A helical minibinder against ribonuclease P protein

The surface this binder covers, on the ribonuclease P protein component from Gemmatimonadaceae, runs from a helix bearing valines among charged side chains, across neighboring strands, to a partly hydrophobic loop and a short helix. All structures and outcomes here come from computation, not from measurement.

Target sequence: MSPAQGFPRRHRLTRGTELDVVRREGKRVRTEHLEVRVLASLQSFLRADSPLARAAEPARPRVGIVVPKHRQSGVARNRLKRRLRELVRLRLLPTLPPVALVVRVRPEAYGASFEQLARQIERVRRDVARLTLPPASAPTPAPPVAEPAPEPEP

Starting binder: MRRFLKYARAALAGELSPFITALAIIKIVEHLARKFGREEVKRRAEEVFDAASVEELKRRILGPVAEGKSDREVFEALRRLAEELERRR

In silico complex, binder last:
């Protein structure tokens, strides 16, 4: 019962103060029905092996789910929350890098099919993976000095 | 700095995990960099982040933020910590 309706406690982000930090400081990923905030270690001021970088890397990914009522019934809210928990457990967490992530529904999510939500969770998964790659993960273009492009005539 | 006051107080009260505490510190330093010069703040931040423990950063950086100190006062705290750590090397 509990595993089918949610995800393990070690991956949950439920403290209000931590949710607030992620919501205010995380990078935004939006889909049609979801607004997502992602807080991960930033590399702009850190060496990868510094003590603070190591402390800033979470031991495991953590996800918070926020489902505002948006003038819907409590039954509808609880149903949407259960569907999102299932999608997070099955589609997001298995490949999620160590980040703190908050998923907040937009009002339109109450009318979404399970398949629409699943596609959007998959899009979030892909976008988060891109946000957490080092900037140098993309191949550098061929060295401009070494490549003799055909000289275009002026 | 008022944007971060609640985060600093929560971290000092033990309400934030070490991960989120560290990220809050990094966000504060990014804010200082925008205000007081990216290169200047980056140099001092790198020295501090290489040497200081998270607990020392909580006391020395988040403490002043939690007390409501100004952006300049927090930047000066970072600078003094960096100088202190450099002398200990």
């Amino acid at each position: 019962m509990s595993p089918a309706q949610g995800f393990p406690r070690r991956h949950r982000l439920t403290r209000g103060t931590e949710l607030d930090v992620v919501r205010r400081e995380g990078k935004r990923v939006r889909t049609e029905h979801l607004e997502v905030r992602v807080l991960a270690s930033l590399q702009s001021f850190l060496r990868a092996d510094s003590p603070l970088a190591r402390a800033a890397e979470p031991a495991r990914p953590r996800v918070g789910i926020v489902v505002p009522k948006h003038r819907q019934s409590g039954v509808a809210r609880n149903r949407l929350k259960r569907r999102l928990r299932e999608l997070v457990r099955l589609r997001l967490l298995p490949t999620l890098p160590p980040v703190a992530l908050v998923v907040r529904v937009r009002p339109e999510a109450y009318g979404a099919s399970f398949e629409q939500l699943a596609r959007q969770i998959e899009r979030v998964r892909r976008d988060v993976a891109r946000l957490t790659l080092p900037p140098a993960s993309a191949p550098t273009p061929a060295p401009p000095v070494a490549e003799p492009a055909p000289e275009p005539e002026p | 700095m008022r944007r971060f006051l609640k985060y600093a107080r929560a971290a000092l009260a033990g309400e934030l995990s070490p991960f989120i505490t560290a990220l809050a510190i990094i966000k504060i330093v990014e804010h200082l960099a925008r205000k007081f010069g990216r290169e200047e703040v980056k140099r001092r931040a790198e020295e501090v982040f290489d040497a200081a423990s998270v607990e020392e950063l909580k006391r020395r950086i988040l403490g002043p933020v939690a007390e409501g100190k100004s952006d300049r006062e927090v930047f000066e705290a970072l600078r003094r910590l960096a100088e202190e750590l450099e002398r200990r090397r």

Initially, the binder's first helix and the following loop lie along the target helix that spans Thr17 to Glu25. Its second helix crosses target Leu39 and Ala100, and its third and fourth helices meet the stretch from target Phe45 to Leu52. Each trial mutates the working design, the best binder so far, and is judged against it.

1. F4W, F19W and K27E together are predicted to impair binding. Beforehand, binder Phe4 grazes target Glu25, binder Lys27 rests against it, and binder Phe19 fits among target residues including Ala56, Pro58 and Val99. The variant cannot be placed reliably, so repulsion from Glu25 and crowding by Trp19 are only possibilities. The starting binder stays.

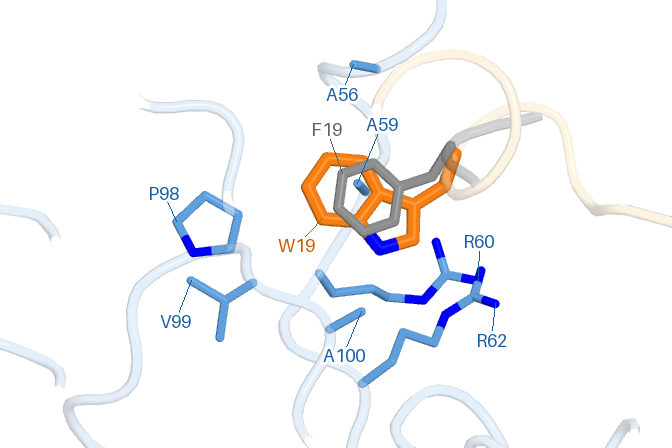
F19W near target Ala56, Arg62 and Val99, with the old side chain gray, the new one orange and target residues blue. Dashes in these pictures mark polar contacts in a single prediction; the text follows the consensus of the predictions, so the two can differ.

2. E15K, F19E and I20F are predicted to improve binding. On the binder's second helix, Phe20 keeps the isoleucine's contacts with target Glu18 and Val21 and adds Leu13, Val22, Leu39 and Ala100. Binder Glu19 only skims the surface, while Lys15 moves a backbone hydrogen bond from target Arg15 to Thr17. Fuller hydrophobic packing is a plausible cause, though it is not isolated. All three mutations are kept.

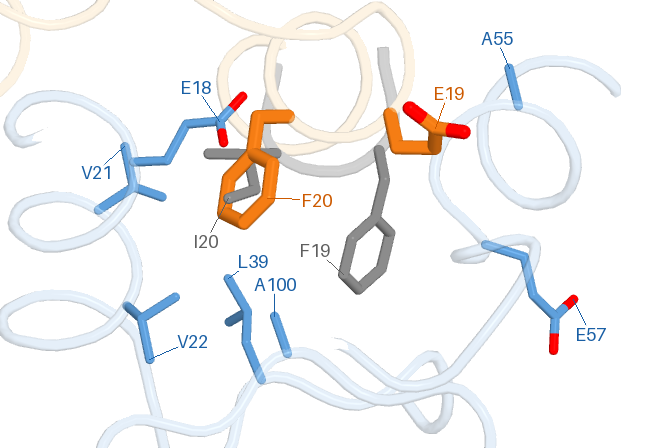
F19E and I20F with target Val21, Val22, Leu39, Glu57 and Ala100.

3. With Y7L, F20M and E46N, binding is predicted to be greatly impaired. Binder Met20 reaches only target Glu18 and Val21, suggesting that a flexible chain cannot replace the broad ring. Binder Asn46 still bonds to the backbone of target Arg47 but lacks the glutamate's salt bridge, while Leu7 retains contact with target Val21.

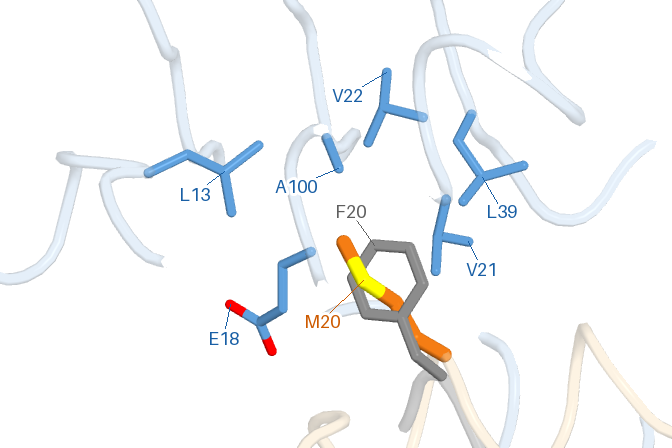
F20M among target Leu13, Val21, Val22, Leu39 and Ala100.

4. A22Q and K42Y are predicted to impair binding. Binder Ala22 sits against target Leu52, Ala55 and Ala56, whereas the longer glutamine meets Leu42 in a shifted complex. Binder Tyr42 loses the lysine's contact with target Phe45, and binder Ile25, Ile26 and Val29 lose packing too. Position 22 may have little room to spare.

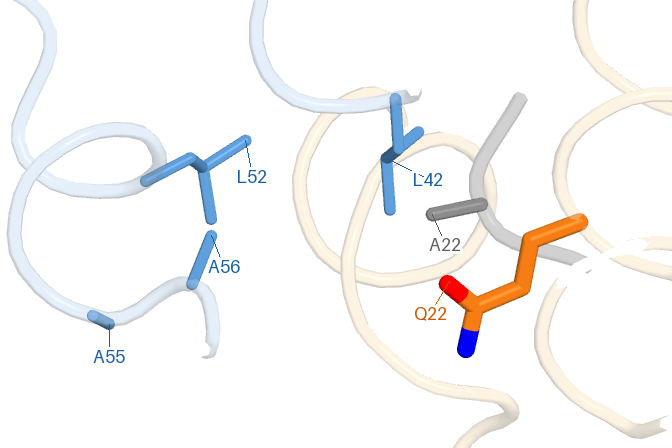
A22Q beside target Leu42, Leu52, Ala55 and Ala56.

5. Y7L, F20I and D50E are predicted to impair binding severely. They alter binder Tyr7 on target Val21, the ring in the hydrophobic patch, and the salt bridge partner of target Arg47. No dependable complex emerges, but losing Phe20 is a likely contributor, as in trial 3.

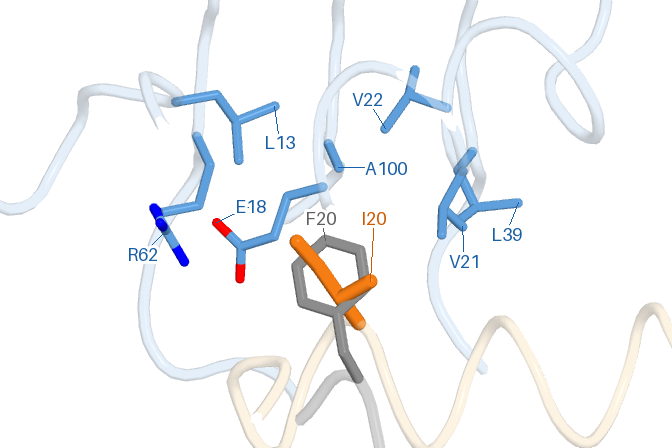
F20I with target Glu18, Val21, Val22 and Leu39.

6. For Y7F, A22T and D50N, the prediction is sharply impaired binding. The binder loses a hydroxyl at position 7, gains a branched side chain facing target Leu52, Ala55 and Ala56, and gives up a charge paired with target Arg47. The new arrangement is too uncertain to show which matters.

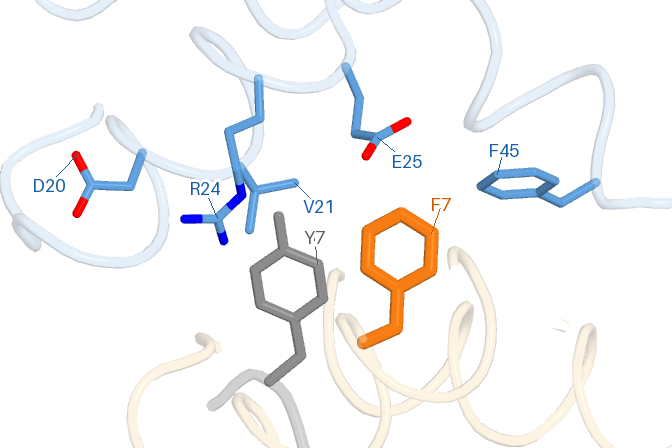
Y7F near target Asp20, Val21, Arg24 and Glu25.

7. L16F, E19Q and L23E are predicted to impair binding greatly. In the working design, Leu16 lies on target Thr17 and Glu18, Glu19 makes only glancing contact, and Leu23 covers target Leu39. Burying a carboxylate against that leucine could be costly, although the variant has no trustworthy placement to confirm it.

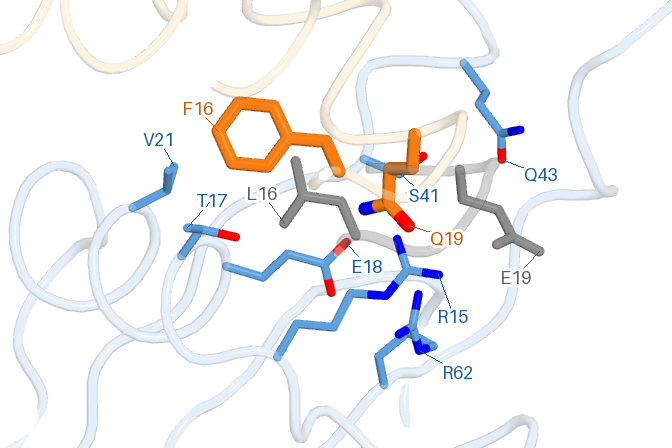
E19Q and L16F with target Thr17, Glu18, Val21 and Arg62.

8. K15H, S17F and P18F bring a large predicted impairment of binding, and the new contacts are unresolved. Previously, binder Lys15 makes a backbone hydrogen bond with target Thr17, Ser17 bonds to target Glu18, and Pro18 brushes target Ala55. Phenylalanine cannot supply the serine's hydroxyl, and replacing proline may disturb the start of the second helix.

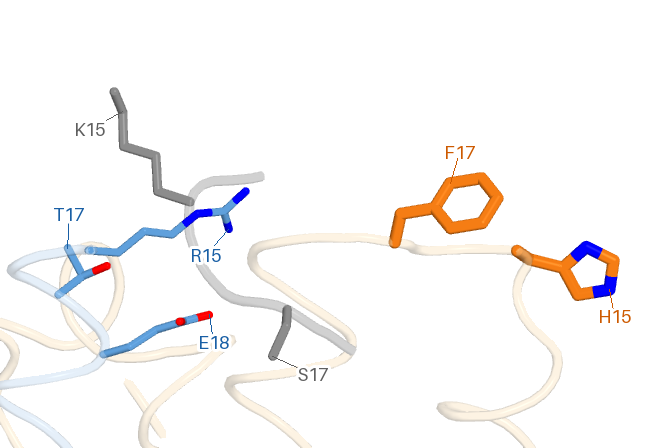
K15H and S17F, overlaid on the earlier design's pose, beside target Arg15, Thr17 and Glu18.

9. K15E and E30K are predicted to improve binding. Both binder positions keep their contacts, 15 a backbone hydrogen bond with target Thr17 and 30 its packing against target Phe45. Elsewhere, binder Tyr7 and Ser17 gain hydrogen bonds to target Arg24 and Arg62, respectively. Contacts at the mutated sites do not explain the gain. Both mutations enter the working design.

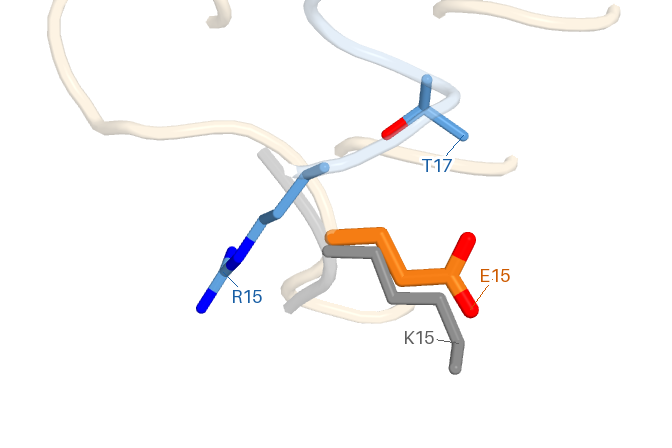
K15E beside target Arg15 and Thr17.

10. L23I, I26V and L57A are predicted to impair binding. Binder Ile23 keeps target Leu39 but trades Leu42 for Ala56, and binder Val26 leaves target Leu46 and Leu52 for Leu42. Although binder Ala57 still touches Leu52 and Val54 joins it, Ala22 and Ile25 let go. The second helix appears to fit this hydrophobic surface less well.

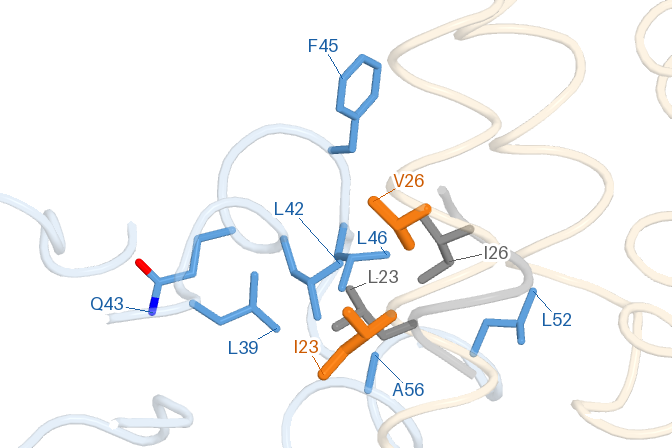
I26V and L23I among target Leu39, Leu42, Leu46 and Leu52.

11. Pairing F4Y with A24V is predicted to impair binding. Neither binder position has a persistent target contact beforehand, and afterward Tyr4 merely grazes target Glu25. The contacts leave this result unexplained.

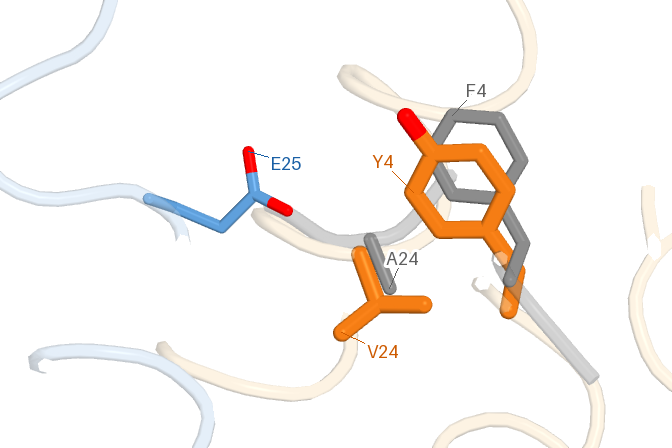
F4Y and A24V with target Glu25.

12. F20I, I26V and K30E are predicted to impair binding heavily. Binder Ile20 keeps target Glu18 and Val21 but loses Leu13, Val22, Leu39 and Ala100. Binder Val26 and Glu30 make only faint contact, and the salt bridge from binder Lys27 to target Glu25 disappears. New contacts from binder Tyr7 to Glu25 apparently cannot offset a loosened second helix.

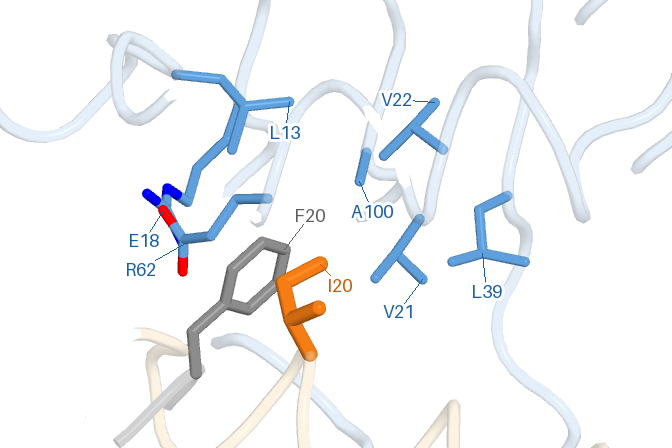
F20I among target Leu13, Val22, Leu39 and Ala100.

13. With S17M and I25A, binding is predicted to be strongly impaired. Binder Ser17 hydrogen-bonds to target Glu18 and Arg62, and binder Ile25 leans on target Leu52. Methionine lacks the hydroxyl and alanine the reach, either of which could matter, but the variant's position on the target is uncertain.

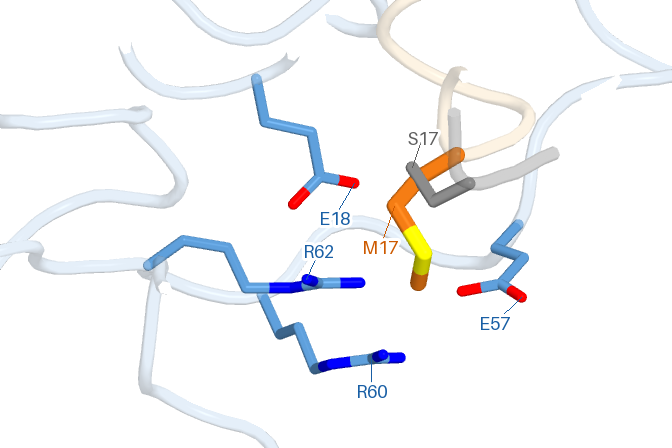
S17M near target Glu18, Glu57, Arg60 and Arg62.

14. L5E, Y7W and R38E are predicted to improve binding. Binder Trp7 keeps the tyrosine's hydrogen bond to target Asp20 and its packing against Val21 and Arg24, exchanging a hydrogen bond to Arg24 for packing against Glu25. Binder Arg3 gains a backbone hydrogen bond with Arg24, despite their like charges. Position 5 remains off the interface, and binder Glu38 touches target Phae45 more lightly than arginine does. The broader indole may help, though the charge changes could also contribute. All three are carried forward.

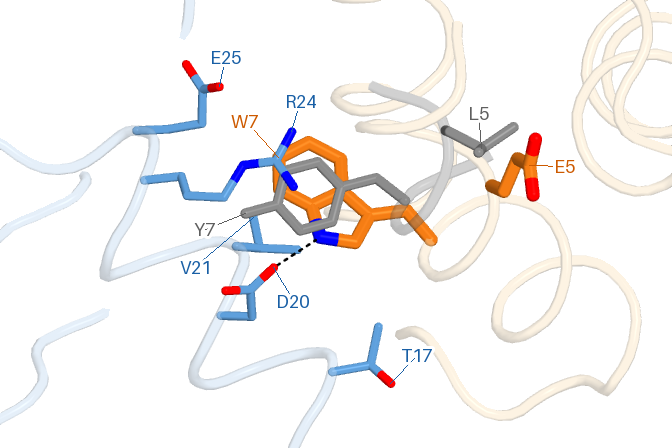
Y7W and L5E with target Asp20, Val21, Arg24 and Glu25.

15. E19D, A22D and D50E are predicted to impair binding drastically. They shorten a side chain lying on target Ala56, Glu57 and Pro58, put a charge where alanine meets target Leu52, and lengthen a salt bridge partner of target Arg47. Without a credible model of the complex, the aspartate in the snug nonpolar site is only a suspect.

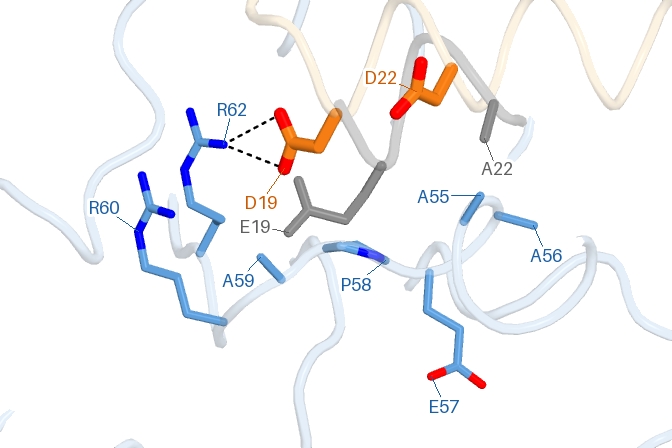
E19D and A22D beside target Ala55, Ala56, Glu57 and Pro58.

16. A24V, I28V and R72E leave predicted binding essentially unchanged. None of these binder positions steadily engages the target, before or after. Salt bridges appear from binder Arg3 and Lys6 to target Glu25 and Asp20, respectively, without evident benefit, and the mutations are not adopted.

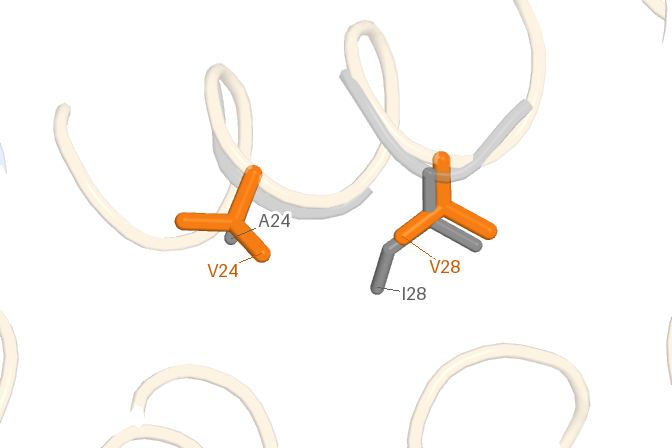
A24V and I28V, with no target residue near enough to draw.

17. R3E, F20Y and E46A are predicted to impair binding severely. Binder Tyr20 loses target Val22 and Ala100, perhaps because its hydroxyl suits the nonpolar patch poorly. Binder Ala46 abandons target Leu46 and Arg47, salt bridge included. Binder Glu3 retains the backbone bond with target Arg24, but Trp7 and Ser17 lose their hydrogen bonds to target Asp20 and Arg62.

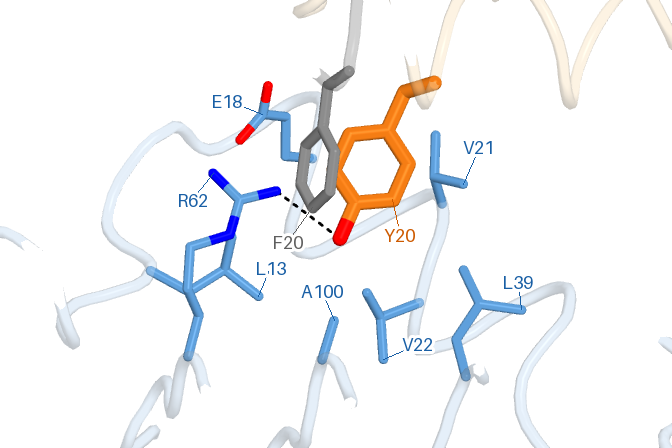
F20Y among target Val21, Val22, Leu39 and Ala100.

18. L23I and I26V are predicted to impair binding. Binder Ile23 retains target Leu39 and Leu42, while Val26 moves from target Gln43, Leu46 and Leu52 to Leu42 and Phe45. Despite gains elsewhere, including a salt bridge from binder Glu19 to target Arg62, Phe20 loses target Leu39 and Ala100, and Ser17 loses Arg62. The pair is thus unfavorable even without the L57A of trial 10, possibly because it reseats the second helix.

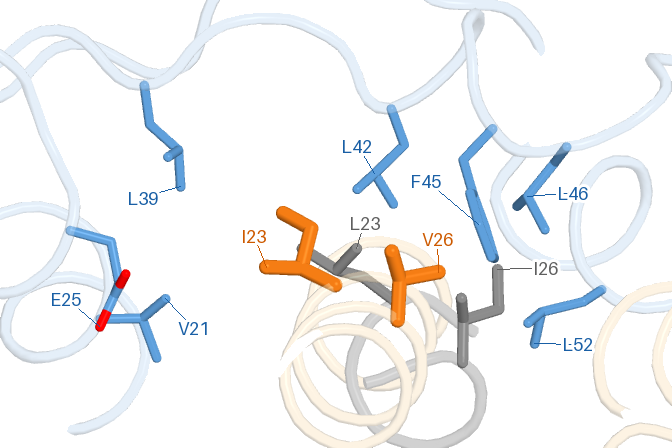
I26V and L23I with target Leu39, Leu42, Phe45, Leu46 and Leu52.

The best design overall comes from trial 14 and is predicted to bind far better than the starting binder. It carries L5E, Y7W, F19E, I20F, E30K and R38E, with position 15 back at its original glutamate.

Final binder: MRRFEKWARAALAGELSPEFTALAIIKIVKHLARKFGEEEVKRRAEEVFDAASVEELKRRILGPVAEGKSDREVFEALRRLAEELERRR

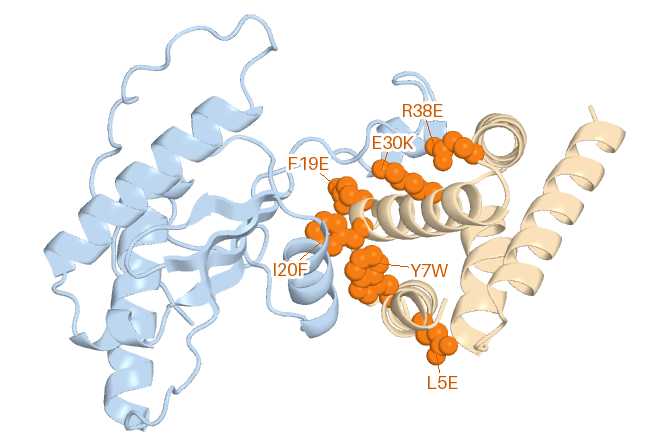
The final complex, with the target pale blue, the binder pale orange and side chains that differ from the start as orange spheres.

The predictions favor a binder whose second helix fits closely along the target's hydrophobic surface, although mutations made in groups leave each residue's role an inference. The clearest preference is for phenylalanine at binder position 20, against target Val21, Val22, Leu39 and Ala100: every variant replacing it with methionine, isoleucine or tyrosine fares far worse. Along the same helix, the favored pattern is a small Ala22, with Leu23, Ile25 and Ile26 covering the target's leucines.

Around this center, the predictions favor a broad aromatic residue able to donate a hydrogen bond at binder position 7, a small hydroxyl-bearing Ser17 near target Glu18 and Arg62, and acidic Glu46 and Asp50 facing target Arg47. They argue against bulk at binder positions 17 and 22, charge at 22 and 23, shorter side chains at 25 and 26, and removal of the acids that pair with Arg47.